Fitting a nanobody to a charged patch on a short-chain dehydrogenase

A surface crowded with charges is awkward to bind, because each charged group that loses water needs a suitable partner in exchange. This site, on a short-chain dehydrogenase from Bacillota, mixed aspartates, glutamates and lysines with small nonpolar patches across helices and a strand.

The target sequence, possibly one domain of the protein: MEKNVLNTDLTGKVAVVTGASGTLCSIFAKALARAGAKVALLGRNMDKLKELADEIEAEGGIAKGYTCNVMNKANCLQVAEDVLADLGLREQN

The starting nanobody: QVQLQESGGGLVQAGGSLRLSCAASGGTFSDLEMGWFRQAPGKEREFVAASDSSNGRTYYADSVRGRFTISRDNAKNTVYLEMNSLKPEDTAVYYCAADRGFYPRRNVPENYRFWGQGTQVTVSS

In silico complex, binder last:
Amino acid sequence: MEKNVLNTDLTGKVAVVTGASGTLCSIFAKALARAGAKVALLGRNMDKLKELADEIEAEGGIAKGYTCNVMNKANCLQVAEDVLADLGLREQN
Amino acid sequence: QVQLQESGGGLVQAGGSLRLSCAASGGTFSDLEMGWFRQAPGKEREFVAASDSSNGRTYYADSVRGRFTISRDNAKNTVYLEMNSLKPEDTAVYYCAADRGFYPRRNVPENYRFWGQGTQVTVSS
Repeated sequence: MEKNVLNTDLTGKVAVVTGASGTLCSIFAKALARAGAKVALLGRNMDKLKELADEIEAEGGIAKGYTCNVMNKANCLQVAEDVLADLGLREQN
Repeated sequence: QVQLQESGGGLVQAGGSLRLSCAASGGTFSDLEMGWFRQAPGKEREFVAASDSSNGRTYYADSVRGRFTISRDNAKNTVYLEMNSLKPEDTAVYYCAADRGFYPRRNVPENYRFWGQGTQVTVSS
């Protein structure tokens, strides 16, 4: 039984999920990871982001957390550069 | 980009204390996930301690819990490792590590993007 409810293959893609500690966005983050995406988890609550990243990793997914205030443009731009370097350019393994 | 420089290593007798410093530059220090790792000759690099950037939570290897303390001074862009009750088994090169994001496992060296050059700690019996 496939666990990929999105019915699409996102292997090699990077997905950025803002508000990832929220209930609805955390469900989307897990679904994207199950579809094969490397998921960047953005939010303000590190403890909740860590829990979500742990859950994704336990299912075999790849997720990296970033604490980010989305109302701060400079912060968002730095995180975007970091996500690209971490998940987009490096080719994890 | 982010550059890390360790200091404070040296020779100390068993039971003694030592404080390591890691000065960071080239980024926003308060955003950095920080960790300490160590490597003894002929052994793999092993986790010692880590400090989360935003919530201040700390993590320790079982072998150092209760003896070592990681802390930060954001005004000085510096992370510290205060080492007490030192044992000969603590002899190693100590490395400071950093990243701007985090993976859930802080004890994996591959999860840190930036590294210092290391500082030698030698504990004599």

Residues are numbered sequentially along each chain, not by an antibody scheme. All structures and binding outcomes here were computer predictions, not measurements.

Initially, the binder's CDR2 loop lay near target M46, D47 and K50, while CDR3 met the strand around target K64 and the neighbouring helices. Each variant was made from, and compared with, the best design so far, called the incumbent.

1. Y103D replaced a CDR3 tyrosine that rested against target A63 and K64. The predicted effect on binding was an improvement, and this variant became the incumbent. D103 still touched target K64, but the binder shifted: its E33 and D52 formed salt bridges with target K50, while its R57 lost one with target D47. The benefit may have come from this repositioning.

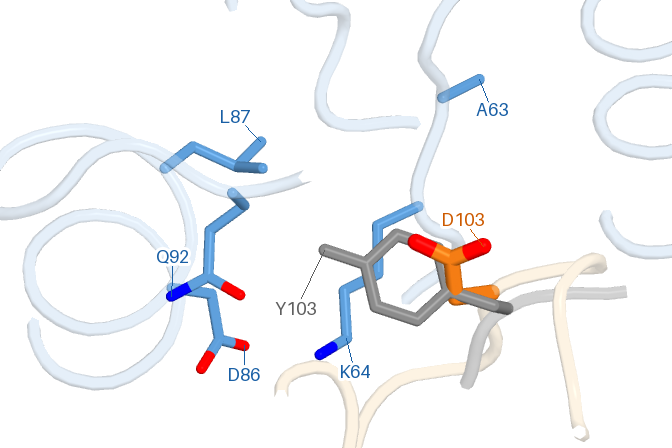
Y103D near target A63 and K64, with the old side chain gray, the new one orange and target residues blue. Throughout, dashed lines are the polar contacts of just the one model drawn; some don't hold up in repeat predictions, and the text doesn't count them.

2. S54P removed a CDR2 serine hydrogen-bonded to target D47 and K50, while E110D shortened a CDR3 residue with no steady partner. With both, the binder was expected to bind less tightly. P54 only grazed target K50, and new backbone hydrogen bonds, from D110 to target R90 and binder S53 to target K50, apparently did not compensate.

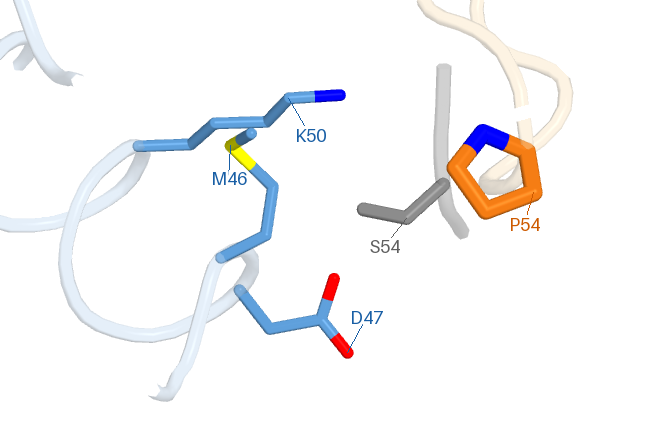
S54P beside target M46, D47 and K50.

3. N55I changed a CDR2 residue that brushed target D47 and K50, and R100H replaced a CDR3 arginine that touched target Q78 and paired with target D82. Together they yielded a far weaker predicted grip. No reliable bound arrangement emerged, and neither substitution could be blamed alone.

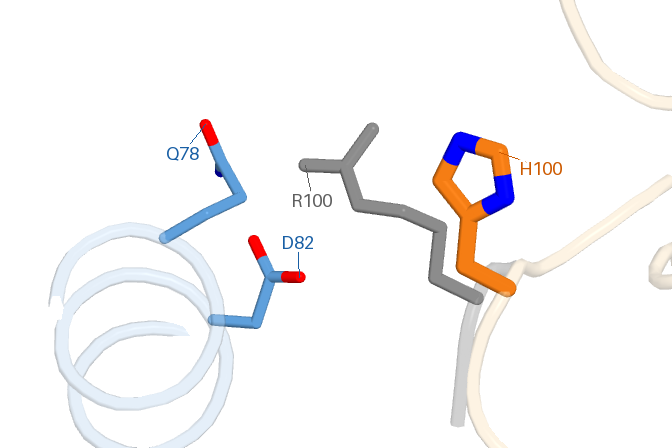
R100H with target Q78 and D82.

4. P104K replaced a CDR3 proline nestled against target A53, D54 and E57. It was flagged for a large predicted affinity loss, and the binder could not be placed with confidence. Proline's compact, rigid ring probably mattered more than offering the nearby acids a positive charge.

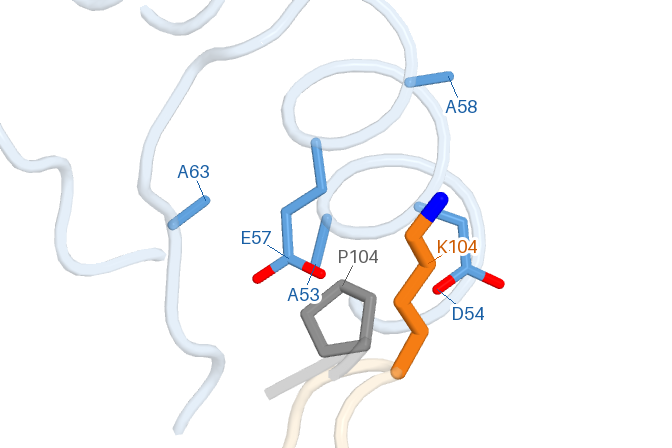
P104K near target A53, D54 and E57.

5. In CDR3, D99T replaced an aspartate paired with target K64 but close to target D86. F102Y added a hydroxyl to a ring lying against target K50 and A53. The computed effect was a large improvement, and both were carried forward. T99 hydrogen-bonded to target K64, while Y102 reached target D54 with a hydrogen bond and kept its backbone bond to target G65. Binder R100 gained a backbone hydrogen bond to target K64, and binder R105 settled against target I62. Reduced repulsion and the added hydroxyl may both have helped.

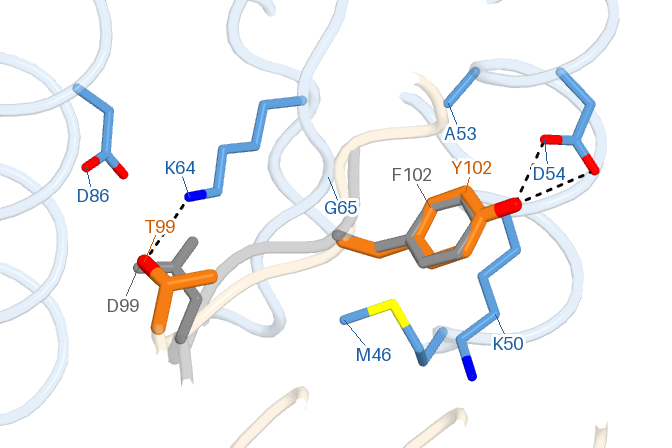
D99T and F102Y among target K50, D54, K64, G65 and D86.

6. P104S exchanged the proline, now against target A53 and E57, for serine. The binder was expected to bind far less tightly. S104 hydrogen-bonded to target E57, but binder T99 and R100 lost their bonds to target K64, suggesting that proline had held the loop in shape.

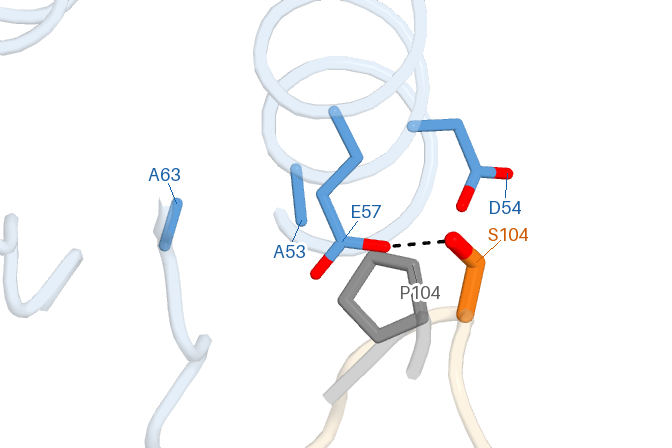
P104S beside target A53 and E57.

7. G101A enlarged a CDR3 glycine skimming target K64, G65 and Y66, while R105F replaced an arginine touching target I62 and hydrogen-bonded to target Q92. The modelled grip was much less firm. A101 pressed against target K64 and Y66, F105 met target E57, and binder T99 and R100 again lost their bonds to target K64. Either substitution could have displaced the loop.

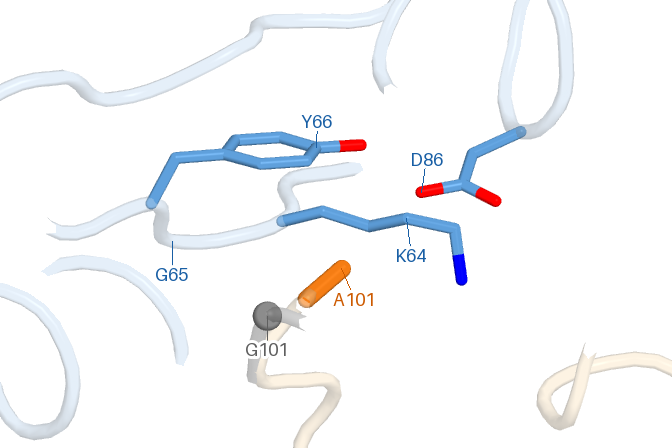
G101A alongside target K64, G65 and Y66.

8. R106K swapped a CDR3 arginine that scarcely reached target D54. The prediction flagged essentially no change in affinity, so the incumbent stayed. K106 had no lasting target contact, consistent with a peripheral position that tolerated either basic residue.

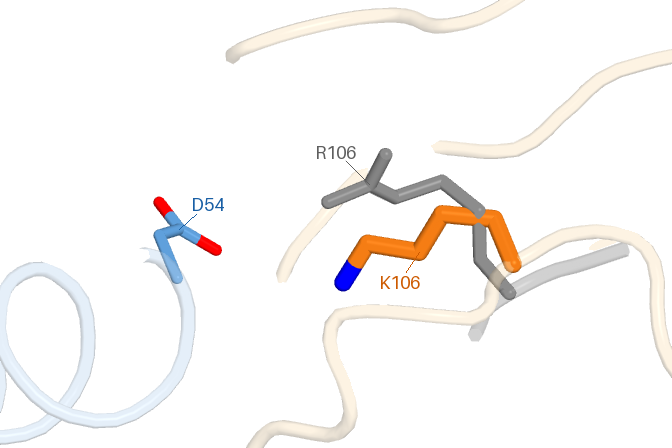
R106K near target D54.

9. D103M replaced the aspartate lying against target K64. The predicted effect was a large reduction in binding. M103 still touched that lysine, but binder R105 left target I62 for a salt bridge with target E57. A larger, uncharged residue may have favored a poorer loop arrangement.

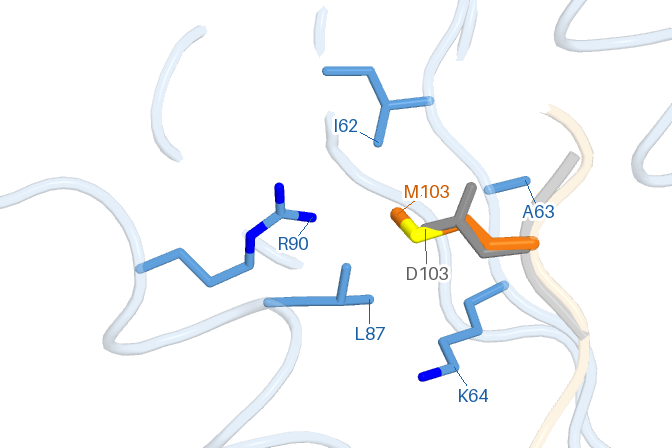
D103M with target I62, A63 and K64.

10. D52E lengthened a CDR2 acid that formed a salt bridge with target K50. With it, the binder was expected to bind more tightly, making this the new incumbent. E52 kept the bridge and also lay against the lysine, to which binder S53 gained a backbone hydrogen bond. The extra methylene probably allowed a closer fit.

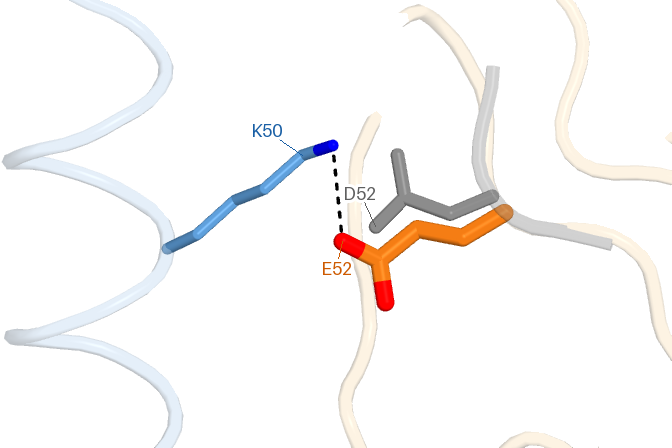
D52E beside target K50.

11. D103I put a branched hydrocarbon in place of the aspartate touching target K64. It yielded a binder predicted to hold far less firmly. I103 kept that contact, but binder R105 moved from target I62 to target E57, and binder S53 lost its bond to target K50. Tyrosine, methionine and isoleucine had all trailed aspartate, suggesting a preference for a small acid near target K64.

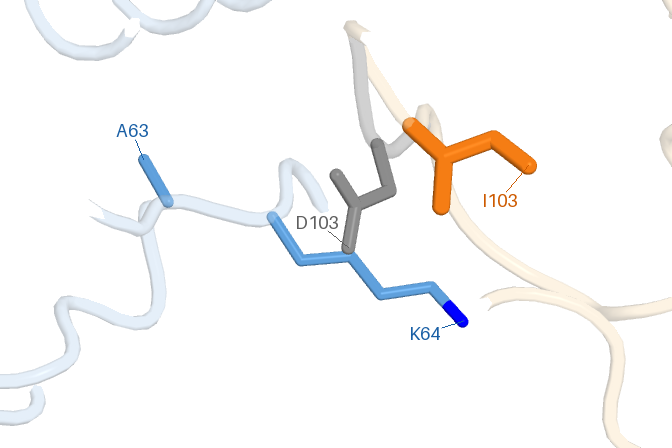
D103I near target A63 and K64.

12. Y102F removed the hydroxyl from the tyrosine hydrogen-bonded to target D54. The prediction pointed to an affinity loss. F102 touched target M46, K50 and A53 and kept the backbone bond to target G65, but lost target D54. This isolated reversal supported a contribution from the hydroxyl in variant 5.

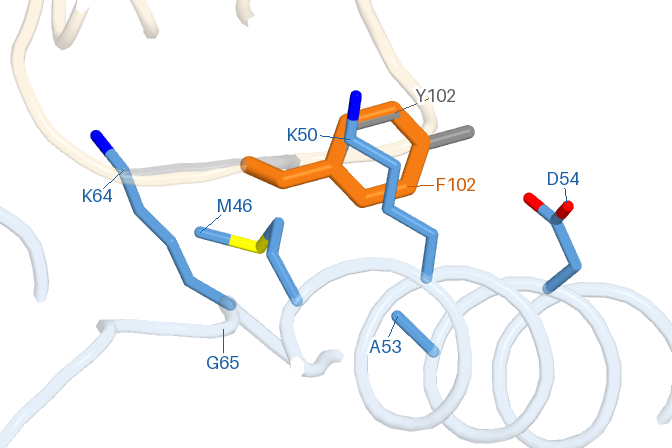
Y102F among target M46, K50, A53, D54 and G65.

13. R100Y replaced the arginine that bridged to target D82, touched target Q78 and made a backbone hydrogen bond with target K64. The effect on computed binding was a large reduction. Y100 merely leaned on target D82, and a neutral ring presumably could not replace the charge pairing.

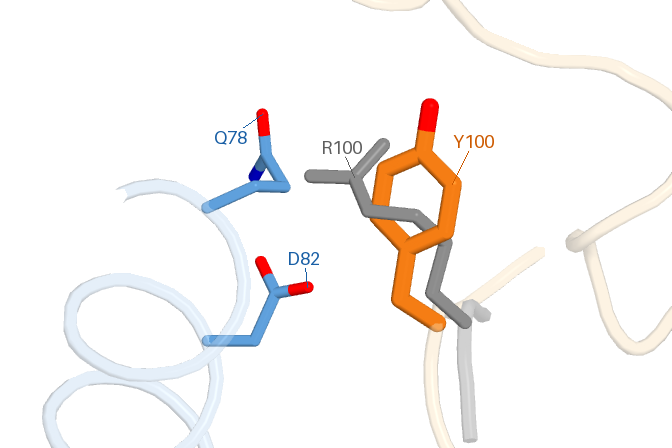
R100Y with target Q78 and D82.

14. R105S shortened the arginine resting on target I62. Binding was expected to be much weaker. S105 made only glancing contact with target E57, probably lacking the long aliphatic stem needed to cover the isoleucine.

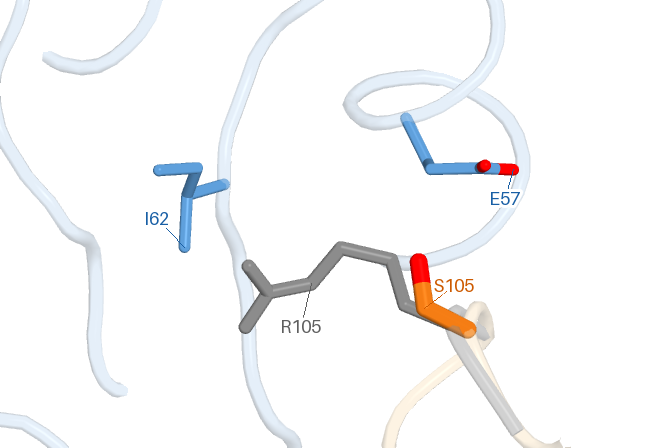
R105S near target E57 and I62.

15. T99S trimmed the threonine bonded to target K64, and Y102F removed the hydroxyl bonded to target D54. The pair yielded a far looser predicted grip. S99 kept its hydrogen bond, but F102 lost target D54 and binder R100 lost its backbone bond to target K64. The drop exceeded that of Y102F alone, so threonine's methyl may have helped brace the loop.

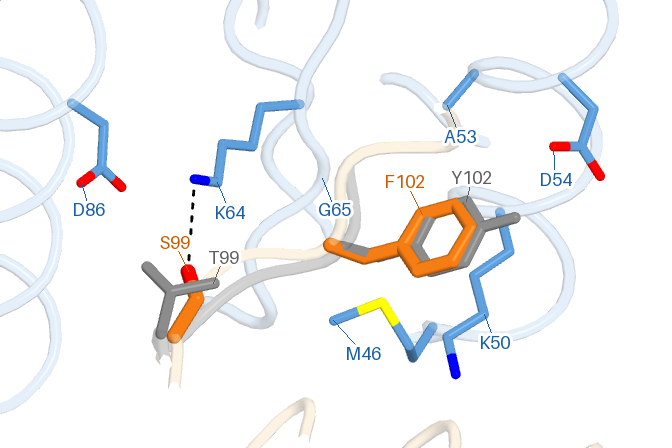
T99S and Y102F among target K50, D54, K64 and D86.

16. R113K changed a CDR3 arginine that paired with target E81 and D82 and touched target A85. It was flagged for a predicted loss of affinity. K113 retained only the bridge to target D82, plausibly because lysine's amine could not span the acids as arginine's broad guanidinium had.

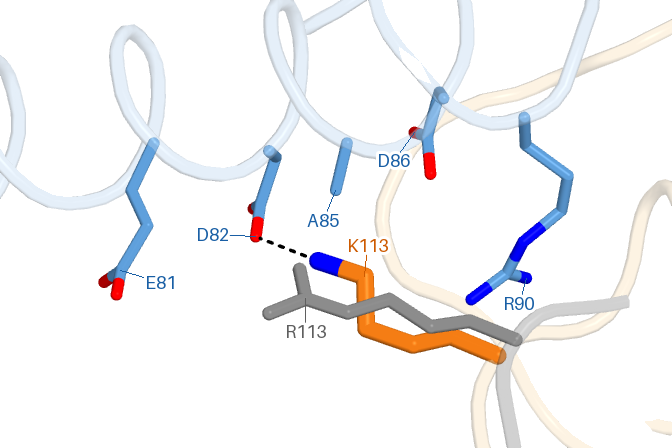
R113K beside target E81, D82 and A85.

17. Y102K replaced the tyrosine seated against target K50, A53 and D54. The predicted effect was a large reduction in binding, with no dependable bound structure. Losing the ring and bringing a positive charge near target K50 were both plausible causes.

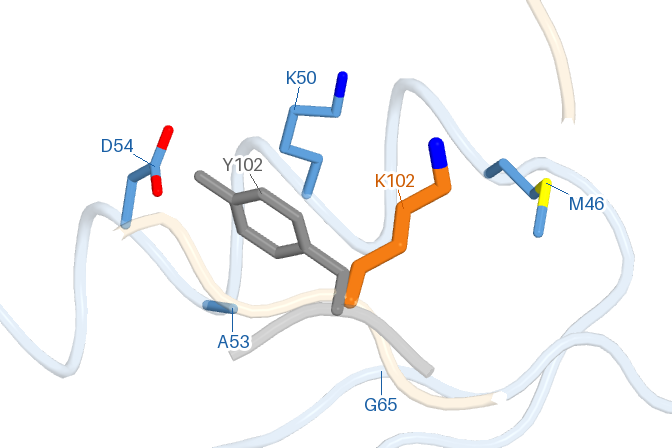
Y102K near target K50, A53 and D54.

18. R105D reversed the charge of the residue covering target I62. The binder was expected to bind far less tightly. Binder D105 and D103 both sat near target E57, and binder T99 and R100 lost their hydrogen bonds to target K64. Repulsion among the acids likely disturbed the loop.

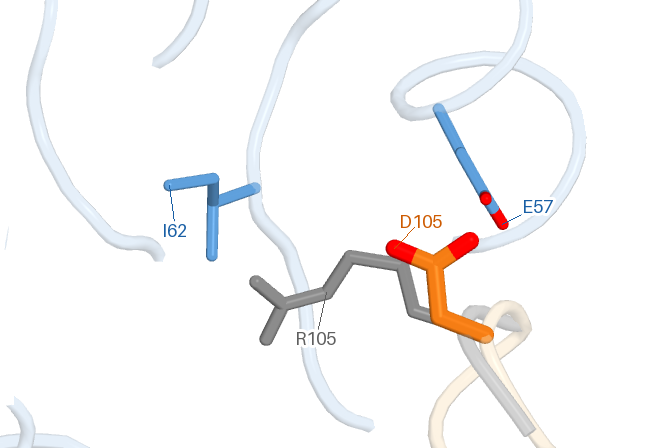
R105D with target E57 and I62.

The best design overall was variant 10, which carried D52E, D99T, F102Y and Y103D. It had a confidently modelled interface and was predicted to bind far better than the starting nanobody.

Its sequence: QVQLQESGGGLVQAGGSLRLSCAASGGTFSDLEMGWFRQAPGKEREFVAASESSNGRTYYADSVRGRFTISRDNAKNTVYLEMNSLKPEDTAVYYCAATRGYDPRRNVPENYRFWGQGTQVTVSS

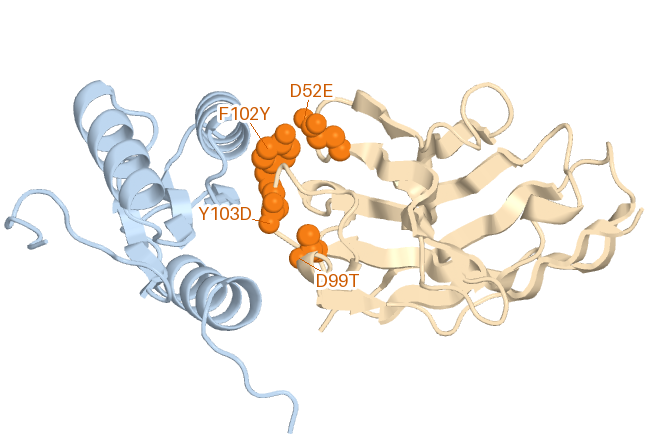
The final complex, with the target pale blue, the binder pale orange and side chains that differ from the start as orange spheres.

The predictions favored an interface carried mainly by CDR3. Around target K64, they preferred a neutral hydrogen-bonding threonine at binder position 99 and a small acid at 103. Position 102 did best with tyrosine, its ring against the helix, its hydroxyl at target D54 and its backbone paired with target G65. Proline suited 104, and arginine suited 105, over target I62. On either side, the favored charges complemented the target: arginines at binder 100 and 113 for the acidic helix around target D82, and glutamate at binder 52 for target K50.

The predictions argued against hydrophobic residues at binder 103, replacing P104, shortening R105 or making it acidic, and giving up the tyrosine at 102 or the arginines at 100 and 113. A new hydrogen bond or salt bridge was no guarantee of better predicted binding, especially when existing contacts with the target strand at I62 and K64 were lost in return.